Substitutions in a minibinder against an Isoptericola VapC toxin

The target is a VapC family toxin of a type II toxin-antitoxin system from Isoptericola.

Target sequence: MTAVVDASILAEYLVGSDAGMTARRHFAAHDSDLHAPDHAFIEVMTVLRGWDLGGHVPSARLGSALEDLSIVPLRRWPVDRLRGRIWALRQNISAYDAGYIALAEQLDASLLTADRHLERAAERFSPCAVELIAASTGR

Starting binder sequence: MELTEEEFVKKLKKELGMLSNMARVLYEAIQNPKVREKFEEKFGDIPLSSKGRSAEEVLEFADEIVK

The predicted pose of the binder on its target:
Amino acid sequence: MTAVVDASILAEYLVGSDAGMTARRHFAAHDSDLHAPDHAFIEVMTVLRGWDLGGHVPSARLGSALEDLSIVPLRRWPVDRLRGRIWALRQNISAYDAGYIALAEQLDASLLTADRHLERAAERFSPCAVELIAASTGR
Amino acid sequence: MELTEEEFVKKLKKELGMLSNMARVLYEAIQNPKVREKFEEKFGDIPLSSKGRSAEEVLEFADEIVK
Repeated sequence: MTAVVDASILAEYLVGSDAGMTARRHFAAHDSDLHAPDHAFIEVMTVLRGWDLGGHVPSARLGSALEDLSIVPLRRWPVDRLRGRIWALRQNISAYDAGYIALAEQLDASLLTADRHLERAAERFSPCAVELIAASTGR
Repeated sequence: MELTEEEFVKKLKKELGMLSNMARVLYEAIQNPKVREKFEEKFGDIPLSSKGRSAEEVLEFADEIVK
């Protein structure tokens, strides 16, 4: 029922790309019960910045995406309570990626991502359900 | 009186809580008169009011008729 979203899919959603529209339908299937660790917000801004610098998304859409980040009904979680699981995964998974996985495990949630590397890491090292949505921005 | 894209986006955000860029995608779709006609037939007005509607209902209909 519950979903954890990472920065890749959240950014697609906020800019309204084809992957973002697919994400919208997946979110509805989870009753729009969306969760993310606090560091997702910095990572979303990093993704949007990269798209701006690369000329992949019109500036007006990026501005709107940044503004709408504050109103997405997304529950934010401090990462300090995830530290033990993040540390346990350290040999194979970056702390940023492990934060998403650890939160999905804690909430018994599906992890939704457009990042194939995160999807493969979760499948290999975690029992959490993972849904990959193919990225459509930044190609 | 025809709304600009930004006026349309602001109204849908205010009336339906629709994310701005979802509203932009919808605005682009309804520039096609055949798509616009179907929307007006289903919902009765553009921009849409909040009465009896949700952003998801509107976007689901858009998915159906754009394809």

All structures and binding changes here were predicted by a computational model, not measured.

Round 1 tried N21M+L59N on the starting binder, the initial template. Binder N21 had hydrogen-bonded to the backbone of target L14 and R61 and rested against V15 and R61, while binder L59 lay against target R24. With both introduced, predicted binding was greatly weakened. The variant could not be placed reliably. Methionine cannot reproduce an amide's hydrogen bonds and asparagine offers little nonpolar surface, so either might be responsible.

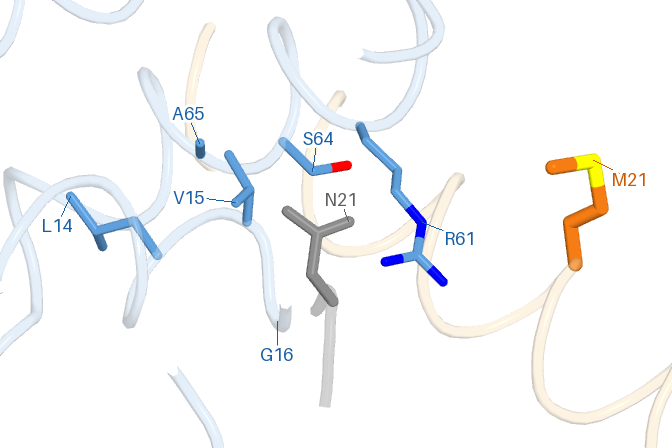
N21M overlaid on the earlier pose near target L14, V15 and R61, with the old side chain gray, the new one orange and target residues blue. Each close-up shows one of several predicted models, with close polar atoms joined by dashes; a bond that most other predictions lack is treated as absent in the text.

Round 2 tested K13I, at a first-helix lysine that formed a salt bridge with target D68. The variant was expected to fall short of the template. Isoleucine made no lasting contact, and a new backbone hydrogen bond from binder N21 to target D68 apparently did not make up for the lost charge pair.

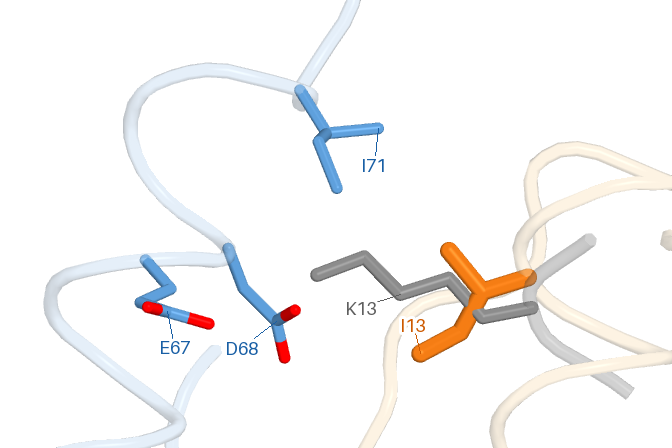
K13I beside target E67, D68 and I71.

Round 3 combined L59F+D63N in the fourth helix, where L59 touched target R24 and D63 paired with target R24 and R25. The predicted effect on affinity was detrimental. No dependable pose emerged. Removing an acid that faces two arginines is a plausible cost, though it cannot be separated from the phenylalanine.

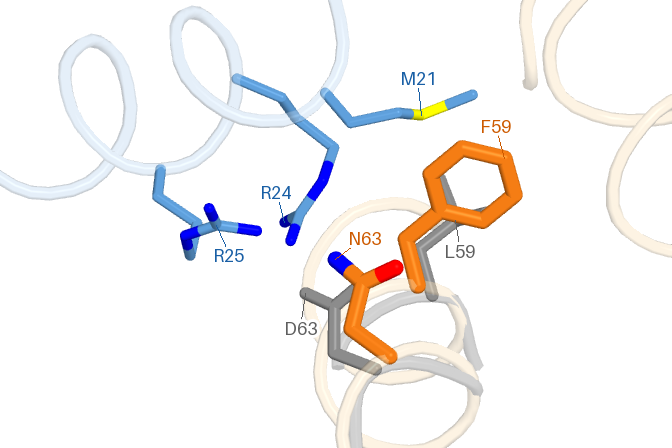
L59F+D63N near target M21, R24 and R25.

Round 4 made L59A alone, shortening the leucine that lay against target R24. Modelled binding dropped sharply, and the docking became uncertain. An arginine has a nonpolar stem beneath its charged tip, and alanine is probably too small to cover it. The leucine may also support the binder's own fold.

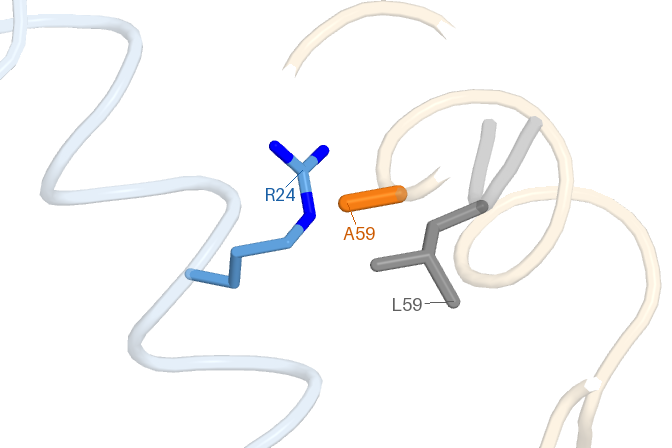
L59A next to target R24.

Round 5 tried M22V in the second helix, where the methionine touched target Y13, M21 and R24. The variant was expected to roughly equal the template. Valine kept Y13 and M21 but lost R24, while binder V25 picked up target G16. A smaller hydrophobe seemed to suffice.

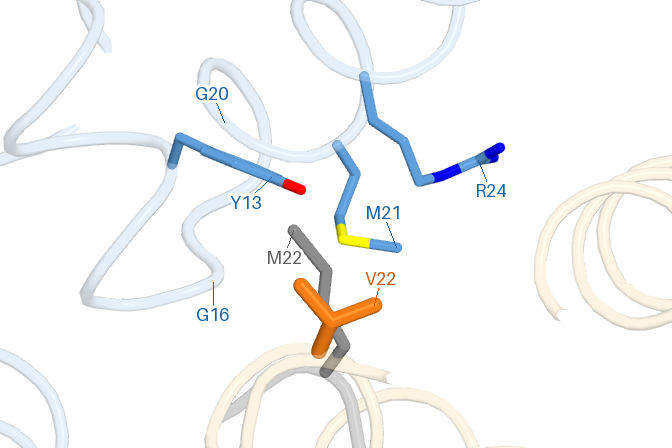
M22V among target Y13, M21 and R24.

Round 6 put L19G into the loop before the second helix, where leucine nestled against target Y13, D68 and I71. The computed effect on affinity was strongly detrimental, and no trustworthy pose was found. Glycine removes the side chain and loosens the backbone, both likely costs in a contact loop.

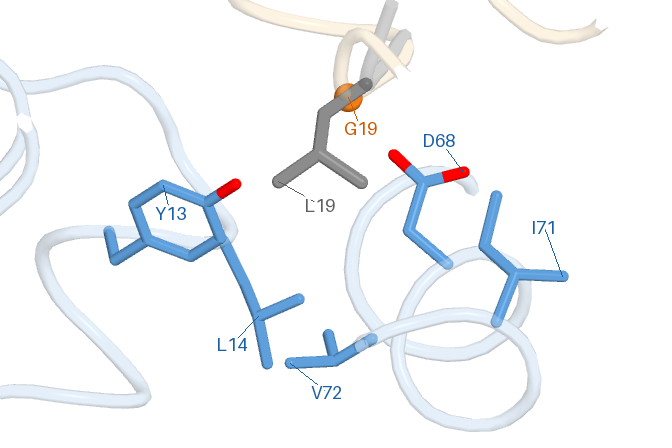
L19G near target Y13, D68 and I71.

Round 7 paired K13L+L19F, replacing the lysine bridged to target D68 and the leucine against target Y13, D68 and I71. Predicted binding was much weaker, with the binder's placement unresolved. Losing the lysine had already been costly in round 2, and the phenyl ring may have added crowding, though it was not tested alone.

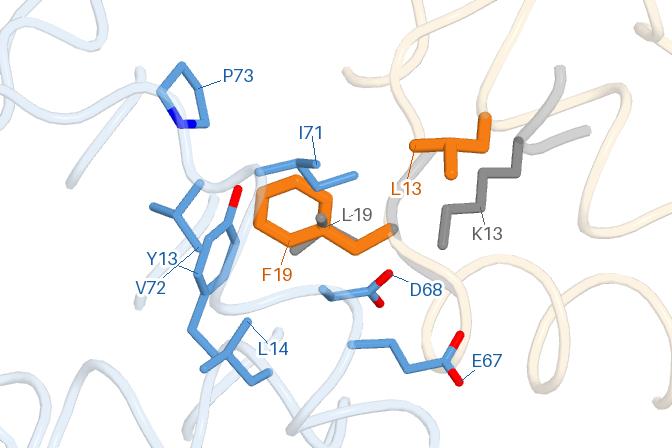
K13L+L19F near target Y13, D68 and I71.

Round 8 tried M22I+E60L. Binder M22 contacted target Y13, M21 and R24, whereas E60 only grazed that arginine. The variant was expected to bind about as well as the template. Isoleucine retained Y13 and M21, L60 stayed marginal, and binder E56 lost its salt bridge to target R24 with no evident net penalty.

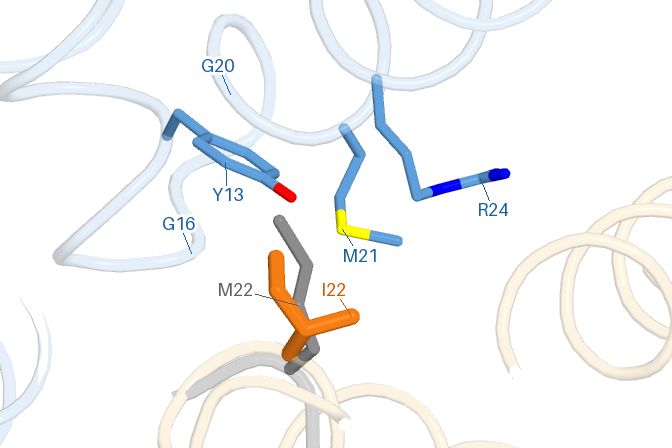
M22I among target Y13, M21 and R24.

Round 9 tested M22L at the same methionine facing target Y13, M21 and R24. No real effect on affinity was predicted. Leucine also held only Y13 and M21, while binder V25 gained target G16 and binder D63 settled against target R25. These aliphatic side chains appeared largely interchangeable here.

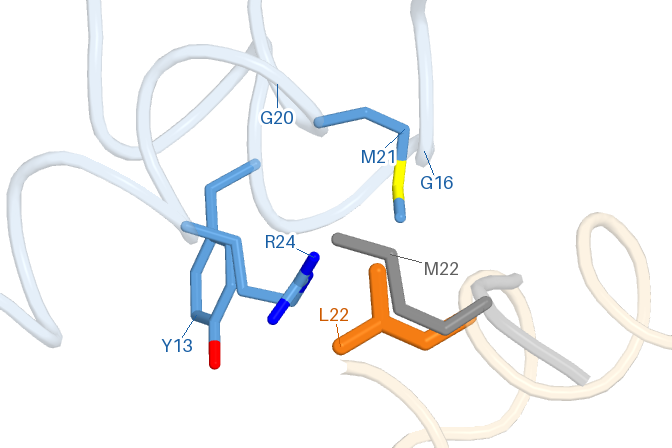
M22L among target Y13, M21 and R24.

Round 10 introduced L19Y+L59W, replacing the leucine against target Y13, D68 and I71 and the one against target R24. Modelled binding was weakened. Both rings kept the old partners, with tyrosine also reaching target V72 and tryptophan target M21. The contacts do not explain the loss, but they show that touching more of the target need not help.

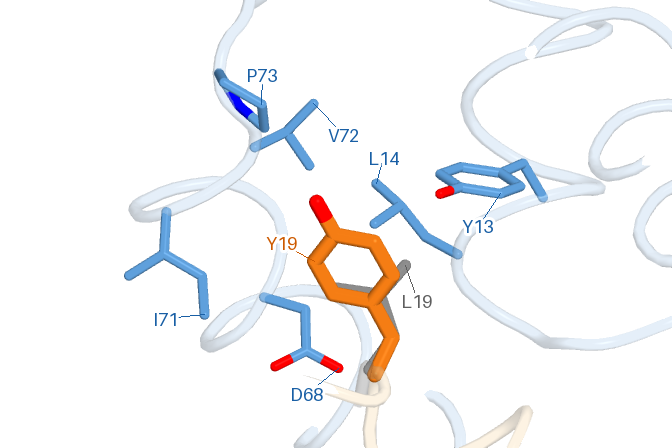
L19Y near target Y13, D68, I71 and V72.

Round 11 made R24Q at the binder's own R24, a second-helix arginine hydrogen-bonded to target S64. The variant was expected to fall behind the template. Glutamine only brushed target R61, probably being too short to reach the serine.

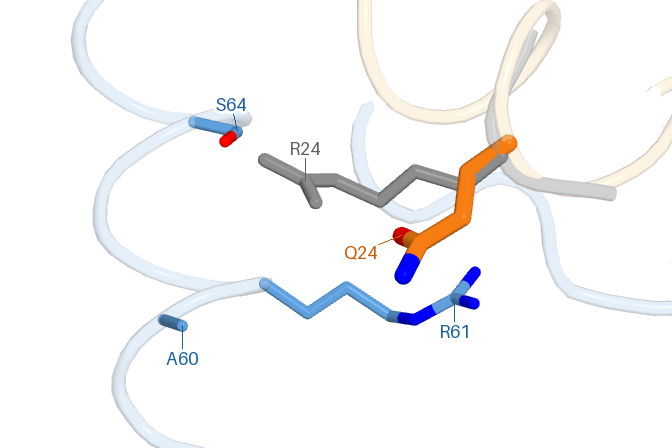
Binder R24Q beside target A60, R61 and S64.

Round 12 combined S20A+E60S. Binder S20 hydrogen-bonded to target D68 through both backbone and side chain, and E60 skimmed target R24. The predicted effect on affinity was beneficial, and this variant became the template. A20 kept the backbone bond, S60 remained peripheral, and binder L19 lost touch with target I71. The serine hydroxyl at 20 was evidently dispensable, but the contacts do not explain the gain, and neither substitution was tested alone.

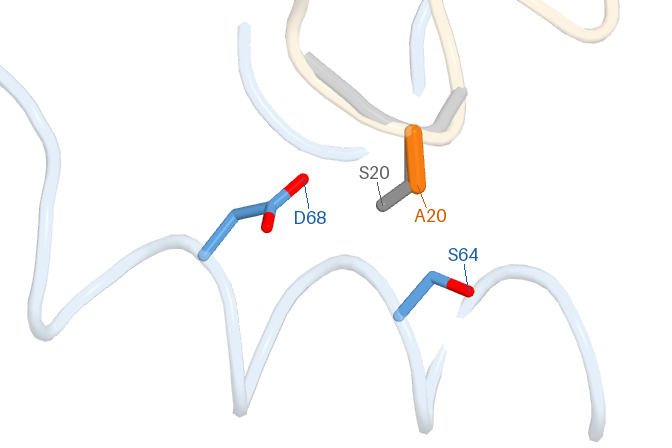
S20A next to target S64 and D68.

Round 13 tried L59R, again at the leucine resting on target R24. In the new template, it greatly reduced predicted binding, and no credible pose remained. It likely traded a nonpolar contact for repulsion between two arginines.

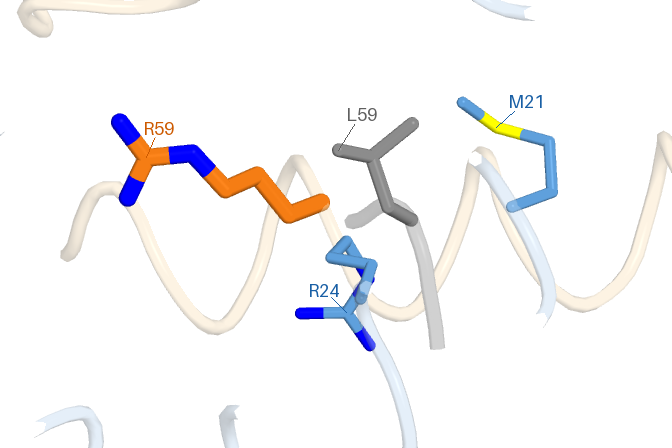
L59R near target M21 and R24.

Round 14 tested M22H, replacing the methionine against target Y13, M21 and R24. The variant was expected to surpass the template by a wide margin, and it was carried forward. Histidine kept all three contacts and added a hydrogen bond to the backbone of target Y13. Its ring probably supplies packing surface and a well-aimed polar group together, which valine, isoleucine and leucine could not.

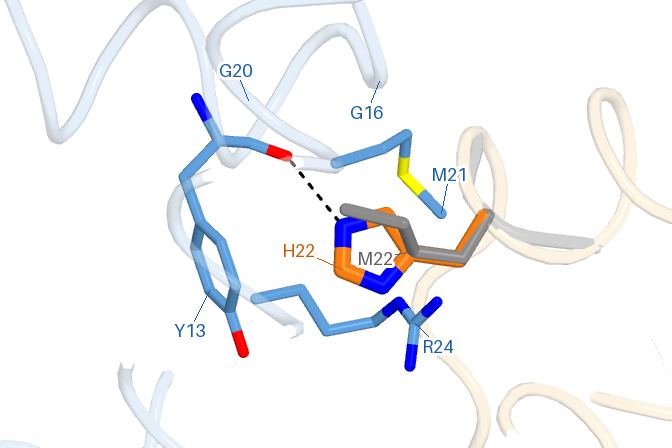
M22H among target Y13, M21 and R24.

Round 15 made H22N, exchanging the histidine that bonded to target Y13 and touched M21 and R24. The modelled effect on affinity was severely detrimental. Asparagine retained only target M21. Polarity alone was apparently insufficient without the ring's reach and shape.

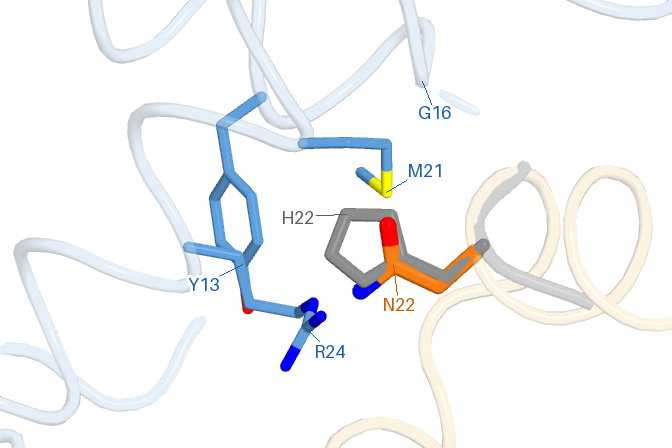
H22N near target Y13, M21 and R24.

Round 16 tried S54T, at a binder loop serine with no persistent target contact. Predicted binding improved, making this the new template. Threonine made no persistent contact either, so the interface gives no explanation. Steadying the loop before the fourth helix is one untested possibility.

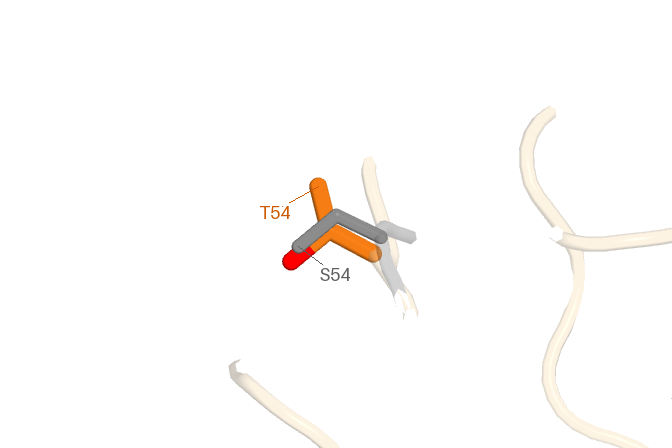
S54T, with no target residue close enough to be drawn.

Round 17 tested E56R. This fourth-helix glutamate lay against target R24 and A28 and formed a salt bridge with that arginine. The variant was expected to fall far short of the template. R56 kept A28 and paired with target D31, but lost target R24, while binder L19 lost target I71. One new salt bridge probably could not offset bringing positive charge to an arginine-rich patch.

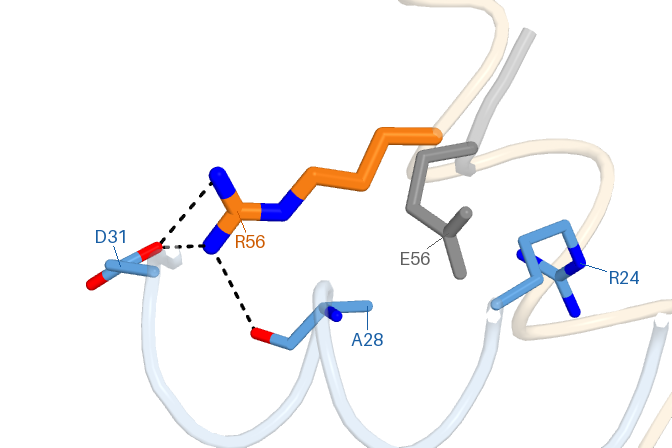
E56R near target R24, A28 and D31.

Round 18 repeated R24Q in the updated template, where binder R24 leaned on target R61 and hydrogen-bonded to target S64. The predicted effect on affinity was unfavorable. Glutamine now hydrogen-bonded to R61 but again missed S64, supporting the idea that arginine's reach matters.

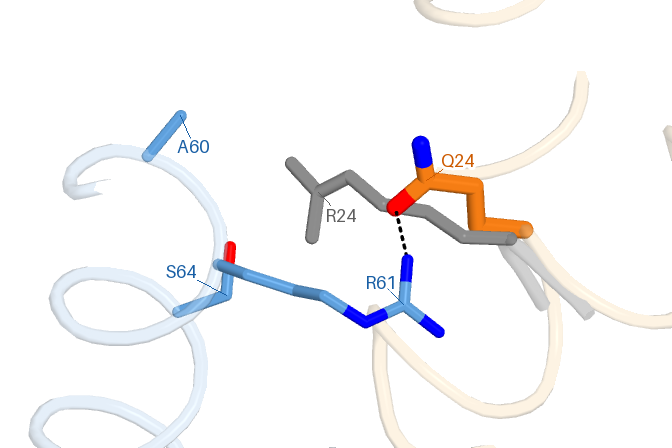
Binder R24Q beside target A60, R61 and S64.

Round 19 combined R24S+D63E. Binder R24 contacted target R61 and S64, and D63 bridged target R24 and R25. Computed binding was much weaker. E63 kept both salt bridges and binder S60 gained a hydrogen bond to target R24, but binder S24 scarcely reached target R61. Binder H22 also lost target R24, and binder V25 lost target M21. Given the R24Q results, the serine is the likelier cause, although this pair cannot establish that.

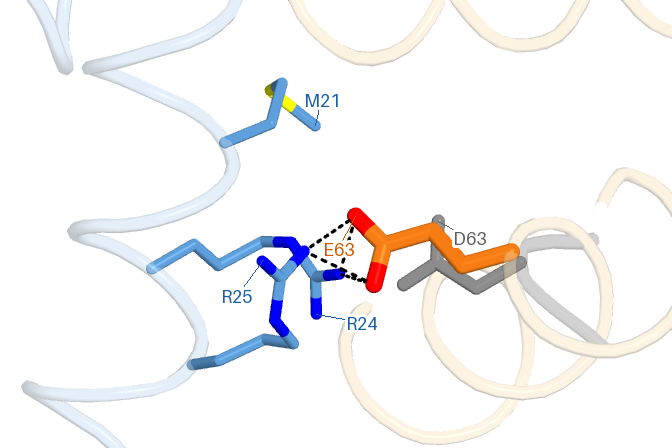
D63E near target M21, R24 and R25.

The best design overall was the template from round 16, carrying S20A+M22H+S54T+E60S. It had a confidently modelled interface and was predicted to bind far better than the starting binder.

Final binder sequence: MELTEEEFVKKLKKELGMLANHARVLYEAIQNPKVREKFEEKFGDIPLSSKGRTAEEVLSFADEIVK

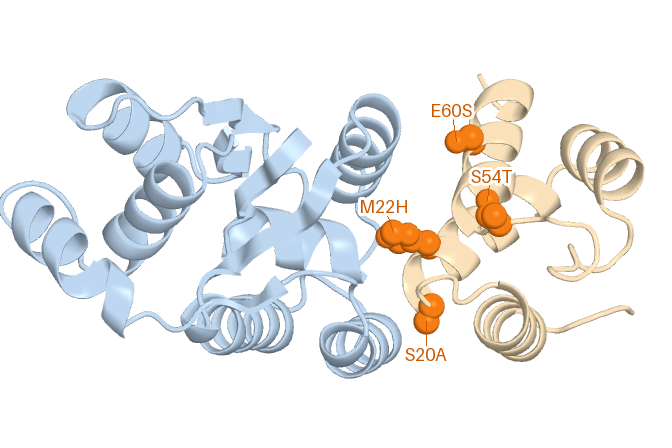
The final complex, with the target pale blue, the binder pale orange and the side chains changed from the start as orange spheres.

For this target, the predictions favor histidine at binder position 22, where it can both pack against target Y13, M21 and R24 and bond to the Y13 backbone. Aliphatic residues were tolerated there but added nothing over methionine. They also favor leucine at binder 19, against target Y13 and I71, and at binder 59, against target R24. Shrinking either leucine, or putting arginine at 59, was very costly. Aromatic replacements did not help, though they were only tried in pairs.

Around those contacts, the predictions favor complementary polar groups: binder K13 for target D68, the long binder R24 for target S64, and acids at binder 56 and 63 for target R24 and R25. Binder N21 and the backbone bond from A20 to target D68 look worth keeping, although their contributions were not isolated, and T54 and S60 stay without a clear contact-based reason. The main things to avoid are positive charge facing the target's R24 and R25, shorter side chains at binder 24, and a small polar residue such as asparagine at binder 22.